Client: A histidine on one of the target's helices sits in the midst of the site, with the binder closing around it. The target is a bacterial FAD-binding PCMH-type domain-containing protein, possibly just one domain of it.

Target: MIPVNFDYVAAKSVDEALELLGRHGADAKLLAGGHSLIPLMKLRLAVPSVLVDLGRIAELRYVRDEGSEIAVGGMTTYYTLASSEVIRQKAPLLAEAAAAVGDVQVRNRGTIGGSLVHADPASDMAAAVLALDGRMIVVGPSGKREVPAGSFFVGMLQSAVAPNEVLTEIRVKKSQADSGAAYLKLPQPASGFALVGVATRVALAGGKCGEIAVAVTGVAPKPFRAASVEARLRGSSLDAETLALACADVAEGVEALSDIHASAEYRKSVAAVYTRRSIETARSRAR

Starting minibinder, 82 residues: DDFREEVADLLLKAFERYYFPSFENKEKAKRILRDFLRGIEDGDEESREILYELAEEFRRSGLYYVASALYRYLNYVERRRR

The two are predicted to dock like this:
């Protein structure tokens, strides 16, 4: 078997990655490091793209406390997020979601930027970033732009990152006083991916729900904010009856997935349960 | 069958997103993927190993939904083979 022609480049900087993307246009694809291409080449479907690997760009691995926000480099691993004292103290939802990802091998290699750009429908990190009202910093030939988490996920396996752009940084607000957060998921038994995952943050005001964000992953082709649940609970006491009624319709109006993993009906049913539990857990952590 | 078709569709979408430029002839690419999957169903061990290696690569890359579909397909085929 003779391999087809393709190029692999380990970029040394963001500028080099951008130059290569510009030079090769639609024929270039970004990799988050460590990929084996041998299985793909055995299929002989087509000539692979030019592959630009970001894995060696050390300047994209960081966690910074920057006043009102936490800034995370796009190549920062799940392991680093889960174990960072800054993240655990200032943005604990992000640490909890990162700790819920896959297994140790995945956590040591997988990155927050890779997770977000891949836009896998079961991404744990996407739910956390969406619930934290994250801002994605995307760099292209014309400079950088910000993309809010609410518009970053376009569809199944599709993000807002253009072919000639690199996601370099994710920014999230720090946790507030009298707030709590939780990420709960029902893992698919064979692989541990989120059949349903729910990321919640709650801030109390005068003993009632002041702010609430609920993000769901695994249920639909892309993660979503549960806007109707949020609206119903804002200002409430978050009592058991109010939670049960609000969360029952968490997936209302959502085109839930029905596939080999689960029916749409099952996903919606589990989403209601996990949304209620996630809010209860987040509230119990509010101090 | 429906499982093979679902897996073929998912692979095509992942390949275009992750490894290839848009396929000029998507019907031809999908037919190649169907034939590959049918070969696994018919006992082709080389093809089975290729699909498993792809699933591992998708898992490592954070494409868990895709990887899990491939693992379930491989288990489905193994349980039905004689």
């Amino acid at each position: 078997m003779i391999p087809v022609n393709f190029d692999y480049v380990a970029a040394k900087s963001v500028d080099e990655a951008l130059e290569l993307l510009g030079r090769h246009g639609a024929d270039a694809k970004l990799l988050a490091g460590g990929h084996s291409l041998i299985p793909l080449m055995k299929l002989r479907l087509a000539v692979p793209s030019v592959l630009v690997d970001l894995g060696r760009i050390a300047e994209l691995r960081y966690v910074r406390d920057e006043g009102s926000e936490i800034a995370v480099g796009g190549m920062t691993t799940y392991y680093t997020l889960a174990s960072s004292e800054v993240i655990r103290q200032k943005a604990p939802l992000l640490a909890e979601a990162a700790a819920a990802v896959g297994d140790v091998q995945v956590r040591n290699r997988g990155t927050i930027g890779g997770s977000l750009v891949h836009a896998d429908p079961a991404s744990d990190m996407a739910a956390a970033v969406l619930a934290l009202d994250g801002r994605m910093i995307v760099v292209g030939p014309s400079g950088k732009r910000e993309v809010p988490a609410g518009s970053f996920f376009v569809g199944m396996l599709q993000s807002a990152v253009a072919p000639n752009e690199v996601l370099t940084e994710i920014r999230v607000k720090k946790s507030q006083a009298d707030s709590g957060a939780a990420y709960l998921k029902l893992p698919q038994p064979a692989s541990g991916f989120a059949l349903v995952g729910v990321a919640t943050r709650v801030a109390l005001a005068g003993g009632k729900c002041g702010e609430i964000a609920v993000a769901v992953t695994g249920v639909a082709p892309k993660p979503f904010r549960a806007a109707s649940v949020e609206a119903r609970l804002r200002g409430s006491s978050l009592d058991a009856e109010t939670l049960a009624l609000a969360c029952a319709d968490v997936a209302e109006g959502v085109e839930a997935l029905s596939d080999i993993h689960a029916s749409a009906e099952y996903r919606k049913s589990v989403a209601a349960v996990y949304t209620r539990r996630s809010i209860e857990t987040a509230r119990s952590r509010a101090r | 069958d429906d499982f093979r078709e679902e897996v073929a569709d998912l692979l095509l979408k992942a390949f275009e997103r992750y490894y290839f430029p848009s396929f000029e002839n998507k019907e031809k690419a999908k037919r190649i993927l169907r034939d590959f999957l049918r070969g696994i169903e018919d006992g082709d061990e080389e093809s089975r190993e290729i699909l498993y290696e792809l699933a591992e690569e998708f898992r490592r890359s954070g494409l868990y939904y895709v990887a899990s579909a491939l693992y379930r397909y491989l288990n489905y085929v193994e349980r039905r083979r004689r």

Consultant: That histidine is His118. These structures and binding effects are model predictions, so experiments might show something different. Edited residues always belong to the binder, and the residues they touch to the target.

Client: Tyr64 starts the fourth helix, against Val101, Val106 and Phe193, its backbone hydrogen-bonded to Asp120. Evaluate Tyr64 to Pro.

Consultant: Predicted affinity increases, and this becomes the parent sequence. Pro64 rests on Asp120 and Phe193, with a backbone hydrogen bond to Ser191. Proline often suits a helix's first turn and may steady this one.

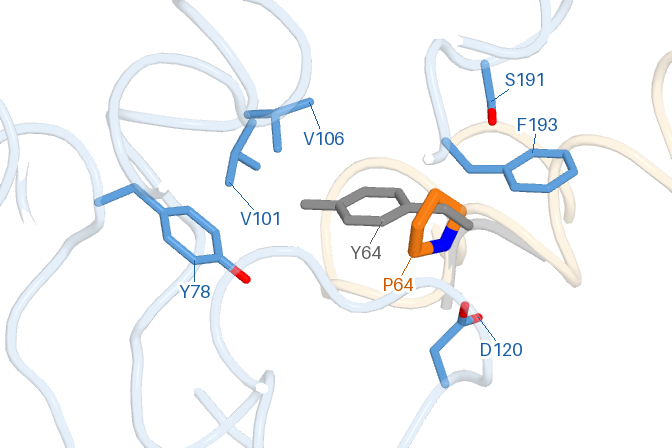
Tyr64 to Pro near Asp120 and Phe193, with the old side chain gray, the new orange and target residues blue. Throughout, dashed lines are the polar contacts of just the one model drawn; only those that persist from model to model count as bonds in the text.

Client: Glu53, in the third helix, lies against Pro39. Good or bad for binding: Glu53 to Asp?

Consultant: Neither, as modelled, so the parent sequence stays. Asp53 still reaches Pro39, suggesting that the extra length matters little.

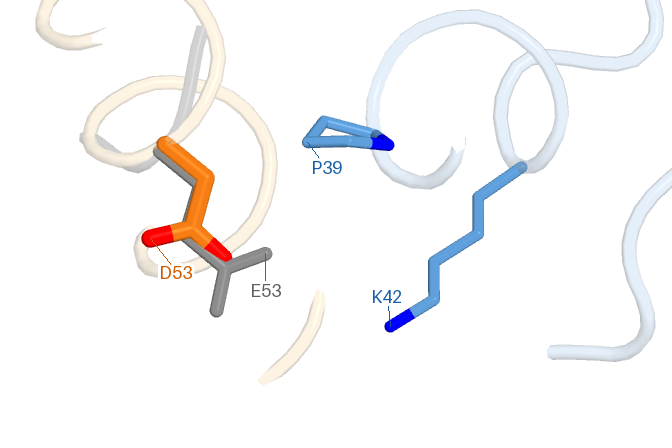
Glu53 to Asp beside Pro39 and Lys42.

Client: Ile32, in the second helix, contacts Leu45. Is Ile32 to Lys bad news?

Consultant: No, it is predicted to be neutral and is not kept. Lys32 also meets Leu45, probably through its hydrocarbon stem.

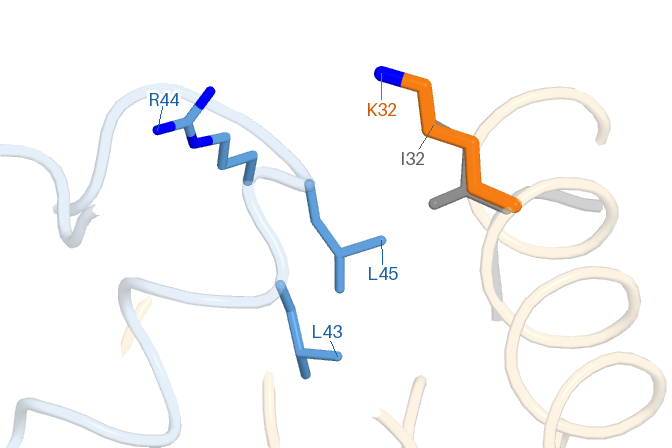
Ile32 to Lys near Leu43, Arg44 and Leu45.

Client: Arg17, in the first helix, hydrogen-bonds to the Leu157 backbone. What does Arg17 to Asp do to affinity?

Consultant: Computed affinity decreases, so Arg17 stays. Asp17 only grazes Lys29 and Leu157. A likely reason is that a carboxylate cannot donate a hydrogen bond to a backbone carbonyl.

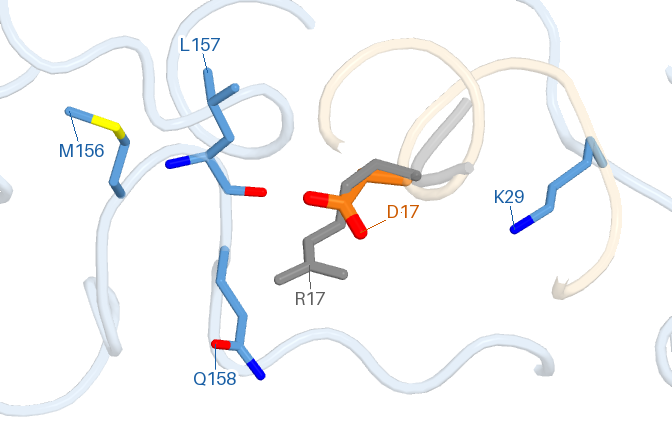
Arg17 to Asp near Lys29 and Leu157.

Client: Ala14 brushes Leu157. In the fourth helix, Ser68 bonds to Gln188 and Ser191 and contacts Phe193, while Ala69 skims Ile260 and His261. Good or bad: Ala14 to Val, Ser68 to Gly and Ala69 to Met?

Consultant: Good, by prediction, and all three enter the parent sequence. Each new residue touches the target only lightly, but binder Val66 gains a backbone hydrogen bond to Asp120. The helix may settle better, though no single edit can be credited.

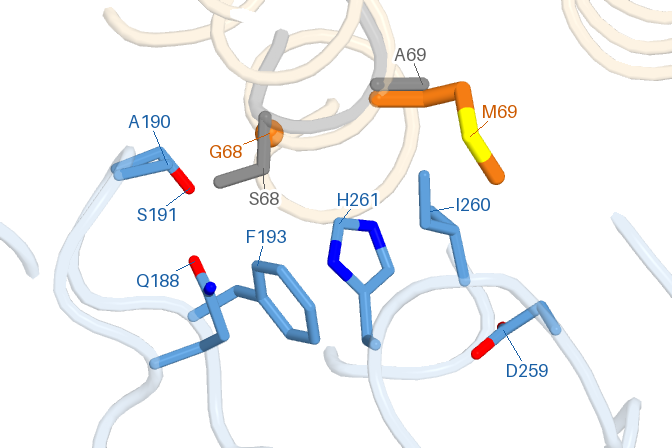
Ser68 to Gly and Ala69 to Met near Ser191, Phe193 and His261.

Client: Loop residue Pro21 touches Ser49, Phe36 touches Leu43, and Glu53 now has a salt bridge to Lys42 alongside its Pro39 contact. Do Pro21 to Glu, Phe36 to Val and Glu53 to Gln hurt?

Consultant: They neither hurt nor help predicted binding, and are left out. Glu21 hardly reaches Ala26 and Lys29, Val36 keeps Leu43, and Gln53 keeps only Pro39. The salt bridge seems dispensable in this combination.

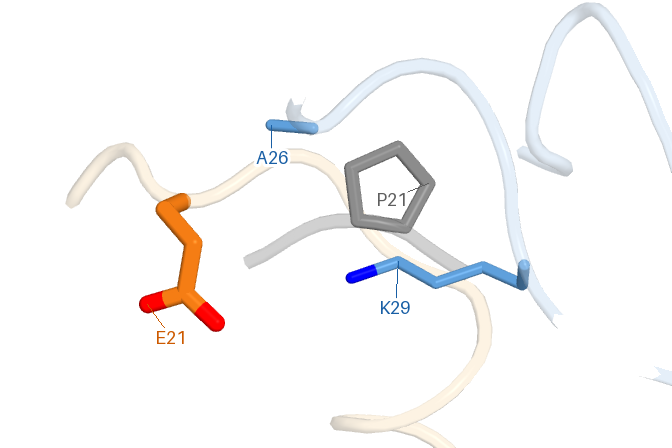
Pro21 to Glu near Ala26 and Lys29, with the old binder laid onto the new pose.

Client: Phe3 rests on Ile260, Val14 brushes Leu157, and Leu33 sits against Leu45. Evaluate Phe3 to Ile, Val14 to Gln and Leu33 to Lys.

Consultant: Predicted affinity falls sharply, and the parent sequence stands. Ile3 and Gln14 keep similar contacts, but Lys33 nearly loses Leu45, and binder Phe15 loses Leu43. Polar replacements may disturb the hydrophobic patch or the binder's fold; the variant cannot separate the causes.

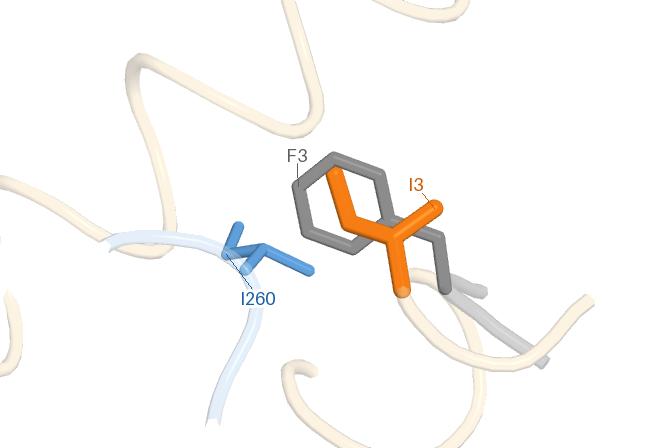
Phe3 to Ile beside Ile260.

Client: Arg17 bonds to the Met156 and Leu157 backbones. Arg60 lies against the like-charged Arg109. Arg72 touches Ala190 and bonds to Ile260 and His261. Good or bad: Arg17 to Asn, Arg60 to Ile and Arg72 to Ala?

Consultant: Good, as computed, and this is the new parent sequence. Asn17 retains the Leu157 bond, Ile60 leans on Arg109, and Ala72 gives up its predecessor's bonds. Relief of charge repulsion is plausible, but the edits share the credit.

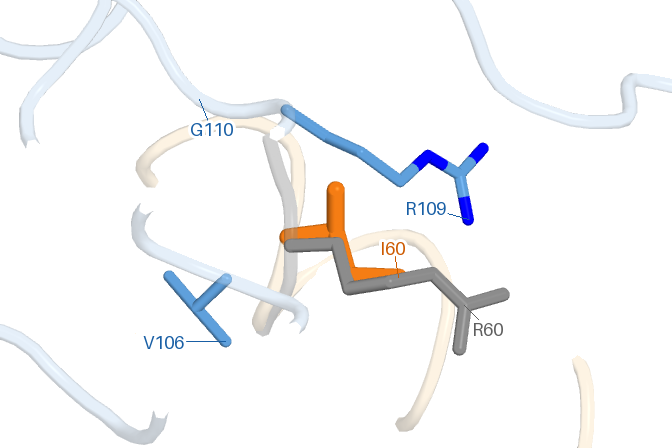
Arg60 to Ile near Val106 and Arg109.

Client: Ile60 contacts Arg109. Tyr65 fits among Pro121, Met156, Phe193 and Leu257 and bonds to Asp259. Val66 touches Leu157, and both 65 and 66 bond to Asp120 through their backbones. Are Ile60 to Glu, Tyr65 to Leu and Val66 to Thr bad news?

Consultant: Yes, predicted binding weakens, so none is kept. Glu60 forms a salt bridge with Arg109 and Thr66 adds a bond to Asp120, but loses Leu157. Leu65 contacts Ala122 and Phe193 and cannot bond to Asp259. The new polar contacts may not repay the lost packing and tyrosine hydroxyl.

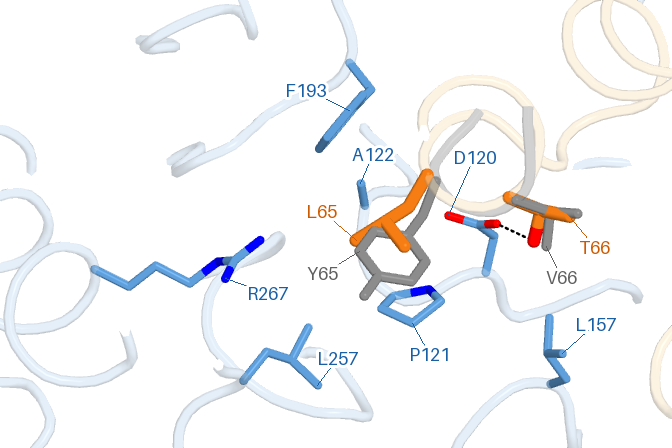
Tyr65 to Leu and Val66 to Thr near Asp120, Leu157 and Phe193.

Client: Leu54, in the third helix, covers Pro39, Leu40 and Leu43. Evaluate Leu54 to Met.

Consultant: There is no discernible effect on modelled affinity, so Leu54 stays. Met54 covers the same residues, suggesting that either hydrophobic chain serves.

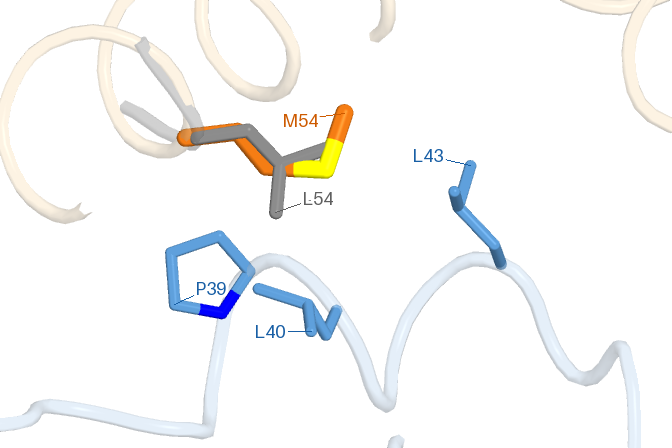
Leu54 to Met against Pro39, Leu40 and Leu43.

Client: Tyr19 nestles against Leu31, His35, Leu37 and Leu40. Arg59 pairs with Asp103 and touches Val106, while loop residue Gly62 skims Tyr78, Ser115, His118 and Asp120. Good or bad: Tyr19 to Trp, Arg59 to Gln and Gly62 to Gln?

Consultant: Bad, by prediction, and the parent sequence is unchanged. Trp19 trades His35 and Leu37 for Leu51 and backbone bonds to Ser49. Gln59 loses the salt bridge, and Gln62 presses against Tyr78, Gly110, Gly114 and Ser115. Added bulk at 19 or 62 may fit poorly.

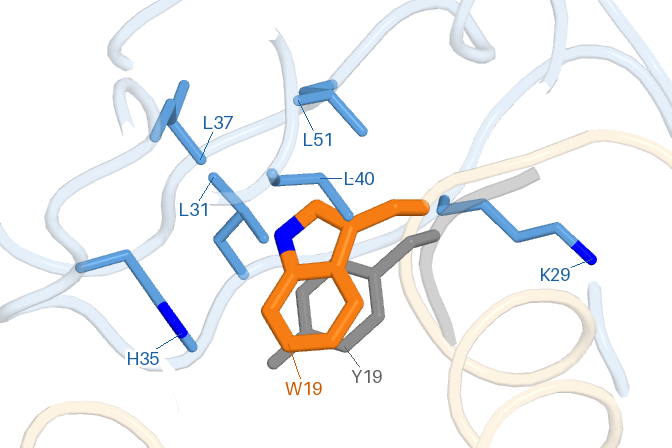
Tyr19 to Trp near Leu31, Leu40 and Leu51.

Client: Tyr18 lies on His118 and bonds to its backbone and that of Leu157. Ile50 touches Lys42 and Leu43, and Glu57 bonds to the Ser36 backbone. Are Tyr18 to Val, Ile50 to Leu and Glu57 to Met harmful?

Consultant: No, predicted binding is about level, and they are not adopted. Val18 still touches His118, Leu50 adds Pro39, and Met57 meets His35 and Leu40. New packing may offset the lost hydrogen bonds.

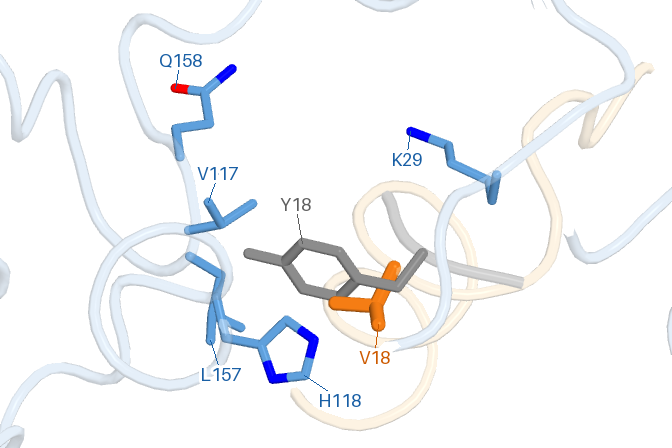
Tyr18 to Val near His118 and Leu157.

Client: Glu6 hardly reaches Asp259, Arg59 pairs with Asp103, and Ile60 contacts Arg109. Evaluate Glu6 to Asp, Arg59 to Gln and Ile60 to Met.

Consultant: Computed affinity is essentially unchanged, and so is the parent sequence. Asp6 has no lasting contact, Gln59 touches Val106 and bonds to the Ser191 backbone, and Met60 spans Gln105, Val106 and Arg109. These contacts may compensate for the salt bridge.

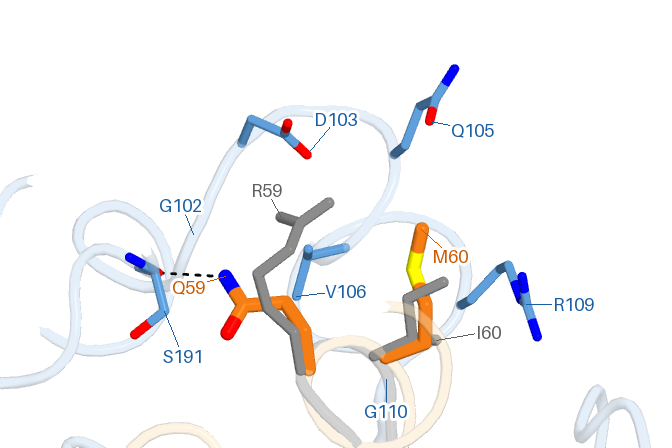
Arg59 to Gln and Ile60 to Met near Asp103, Val106 and Arg109.

Client: Lys13 bonds to the Met156 backbone and touches Leu157. Asn17 and Tyr18 bond to the Leu157 backbone, and Tyr18 also holds His118. Good or bad: Lys13 to Leu, Asn17 to Arg and Tyr18 to Asn?

Consultant: Neither, as predicted, so none carries forward. Leu13 keeps the Leu157 contact, Arg17 keeps the backbone bond, and Asn18 bonds to His118. This fits position 17 accepting donors of different lengths.

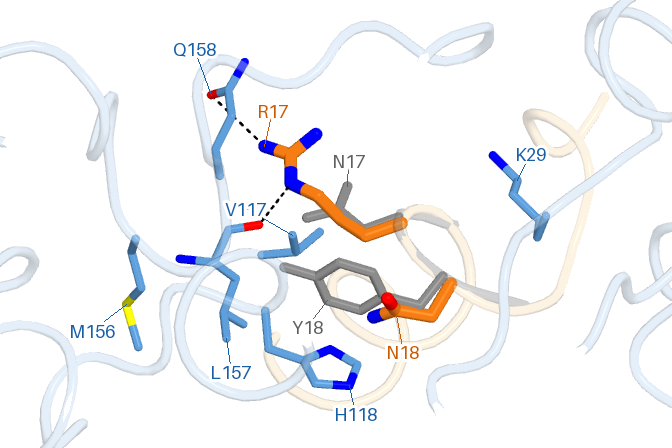
Asn17 to Arg and Tyr18 to Asn near His118 and Leu157.

Client: Val14 brushes Leu157, Tyr18 holds His118, and Ser47 has no lasting target contact. Are Val14 to Ala, Tyr18 to Asn and Ser47 to Thr bad news?

Consultant: No, the modelled effect is negligible, and the parent sequence stays. Ala14 and Thr47 behave like their predecessors, while Asn18 touches and bonds to His118. An aromatic ring seems optional there.

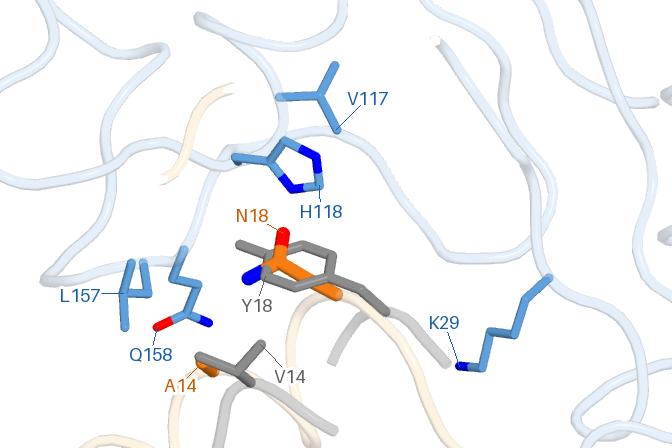
Val14 to Ala and Tyr18 to Asn near His118 and Leu157.

Client: Tyr19 contacts Leu31, His35, Leu37 and Leu40, Phe36 contacts Leu43, and Gly68 skims Ser191, Phe193 and His261. Evaluate Tyr19 to Gln, Phe36 to Arg and Gly68 to Arg.

Consultant: Predicted affinity decreases, and the edits are dropped. Gln19 leaves its pocket for Lys29 and Pro163. Arg36 bonds to the Leu43 backbone and Arg68 to Gln188. Emptying the hydrophobic pocket may be the cost, though that edit is not isolated.

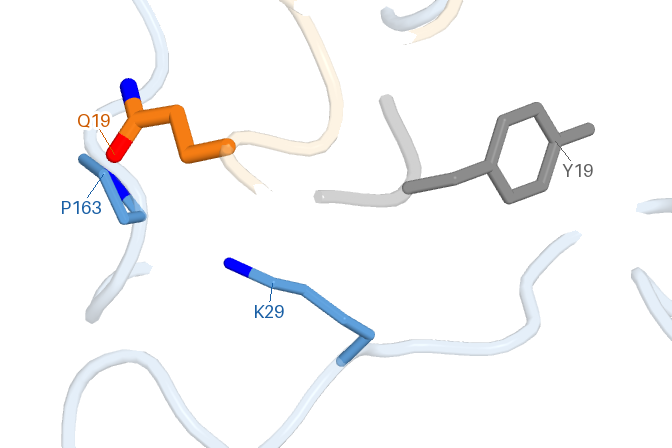
Tyr19 to Gln near Lys29 and Pro163, with the old binder laid onto the new pose.

Client: Ser61, ending the third helix, touches His35 and bonds through its backbone to His118. Good or bad: Ser61 to Asp?

Consultant: Neither, by prediction, so Ser61 stays. Asp61 adds bonds to Gly34 and Ser36, but binder Lys13, Glu16 and Tyr18 lose hydrogen bonds, perhaps cancelling the gain.

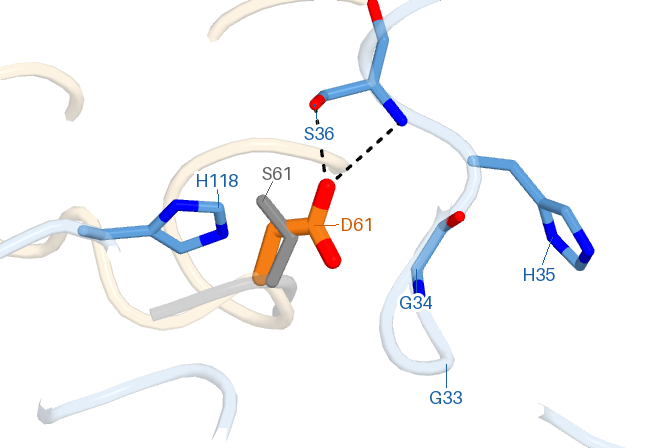
Ser61 to Asp near Gly34, Ser36 and His118.

Client: Which design comes out best overall?

Consultant: The parent sequence carrying Ala14 to Val, Arg17 to Asn, Arg60 to Ile, Tyr64 to Pro, Ser68 to Gly, Ala69 to Met and Arg72 to Ala. It is predicted to bind far better than the start, with a confidently modelled interface.

Its sequence is: DDFREEVADLLLKVFENYYFPSFENKEKAKRILRDFLRGIEDGDEESREILYELAEEFRISGLPYVAGMLYAYLNYVERRRR

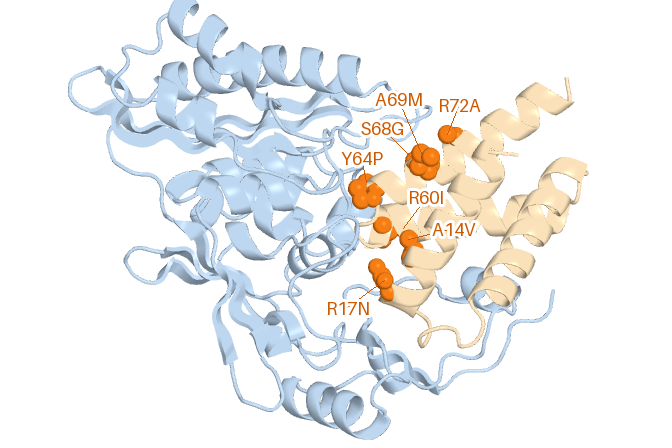
The whole complex, target pale blue and binder pale orange, with side chains that differ from the start as orange spheres.

Client: What does this target want from a binder?

Consultant: The predictions favor hydrophobic cover for the target's Leu40, Leu43 and Leu45, supplied by binder Phe15, Phe20, Leu33, Phe36 and Leu54, with Tyr19 in the pocket by target Leu31 and Leu37. At the target's Asp120 and Phe193, they favor proline at binder position 64, followed by Tyr65 and Val66, whose backbones bond to Asp120. Binder position 17 suits a hydrogen-bond donor for the target's Leu157 backbone, and position 60 an uncharged, hydrophobic chain beside target Arg109. Binder positions 18, 32 and 53 are more forgiving.

They disfavor aspartate at binder position 17. Less certainly, since these edits come in groups, they discourage polar residues at 14 and 33, replacing either tyrosine at 19 or 65, and bulk at 62 or 68. Extra hydrogen bonds or salt bridges alone do not reliably improve predicted binding.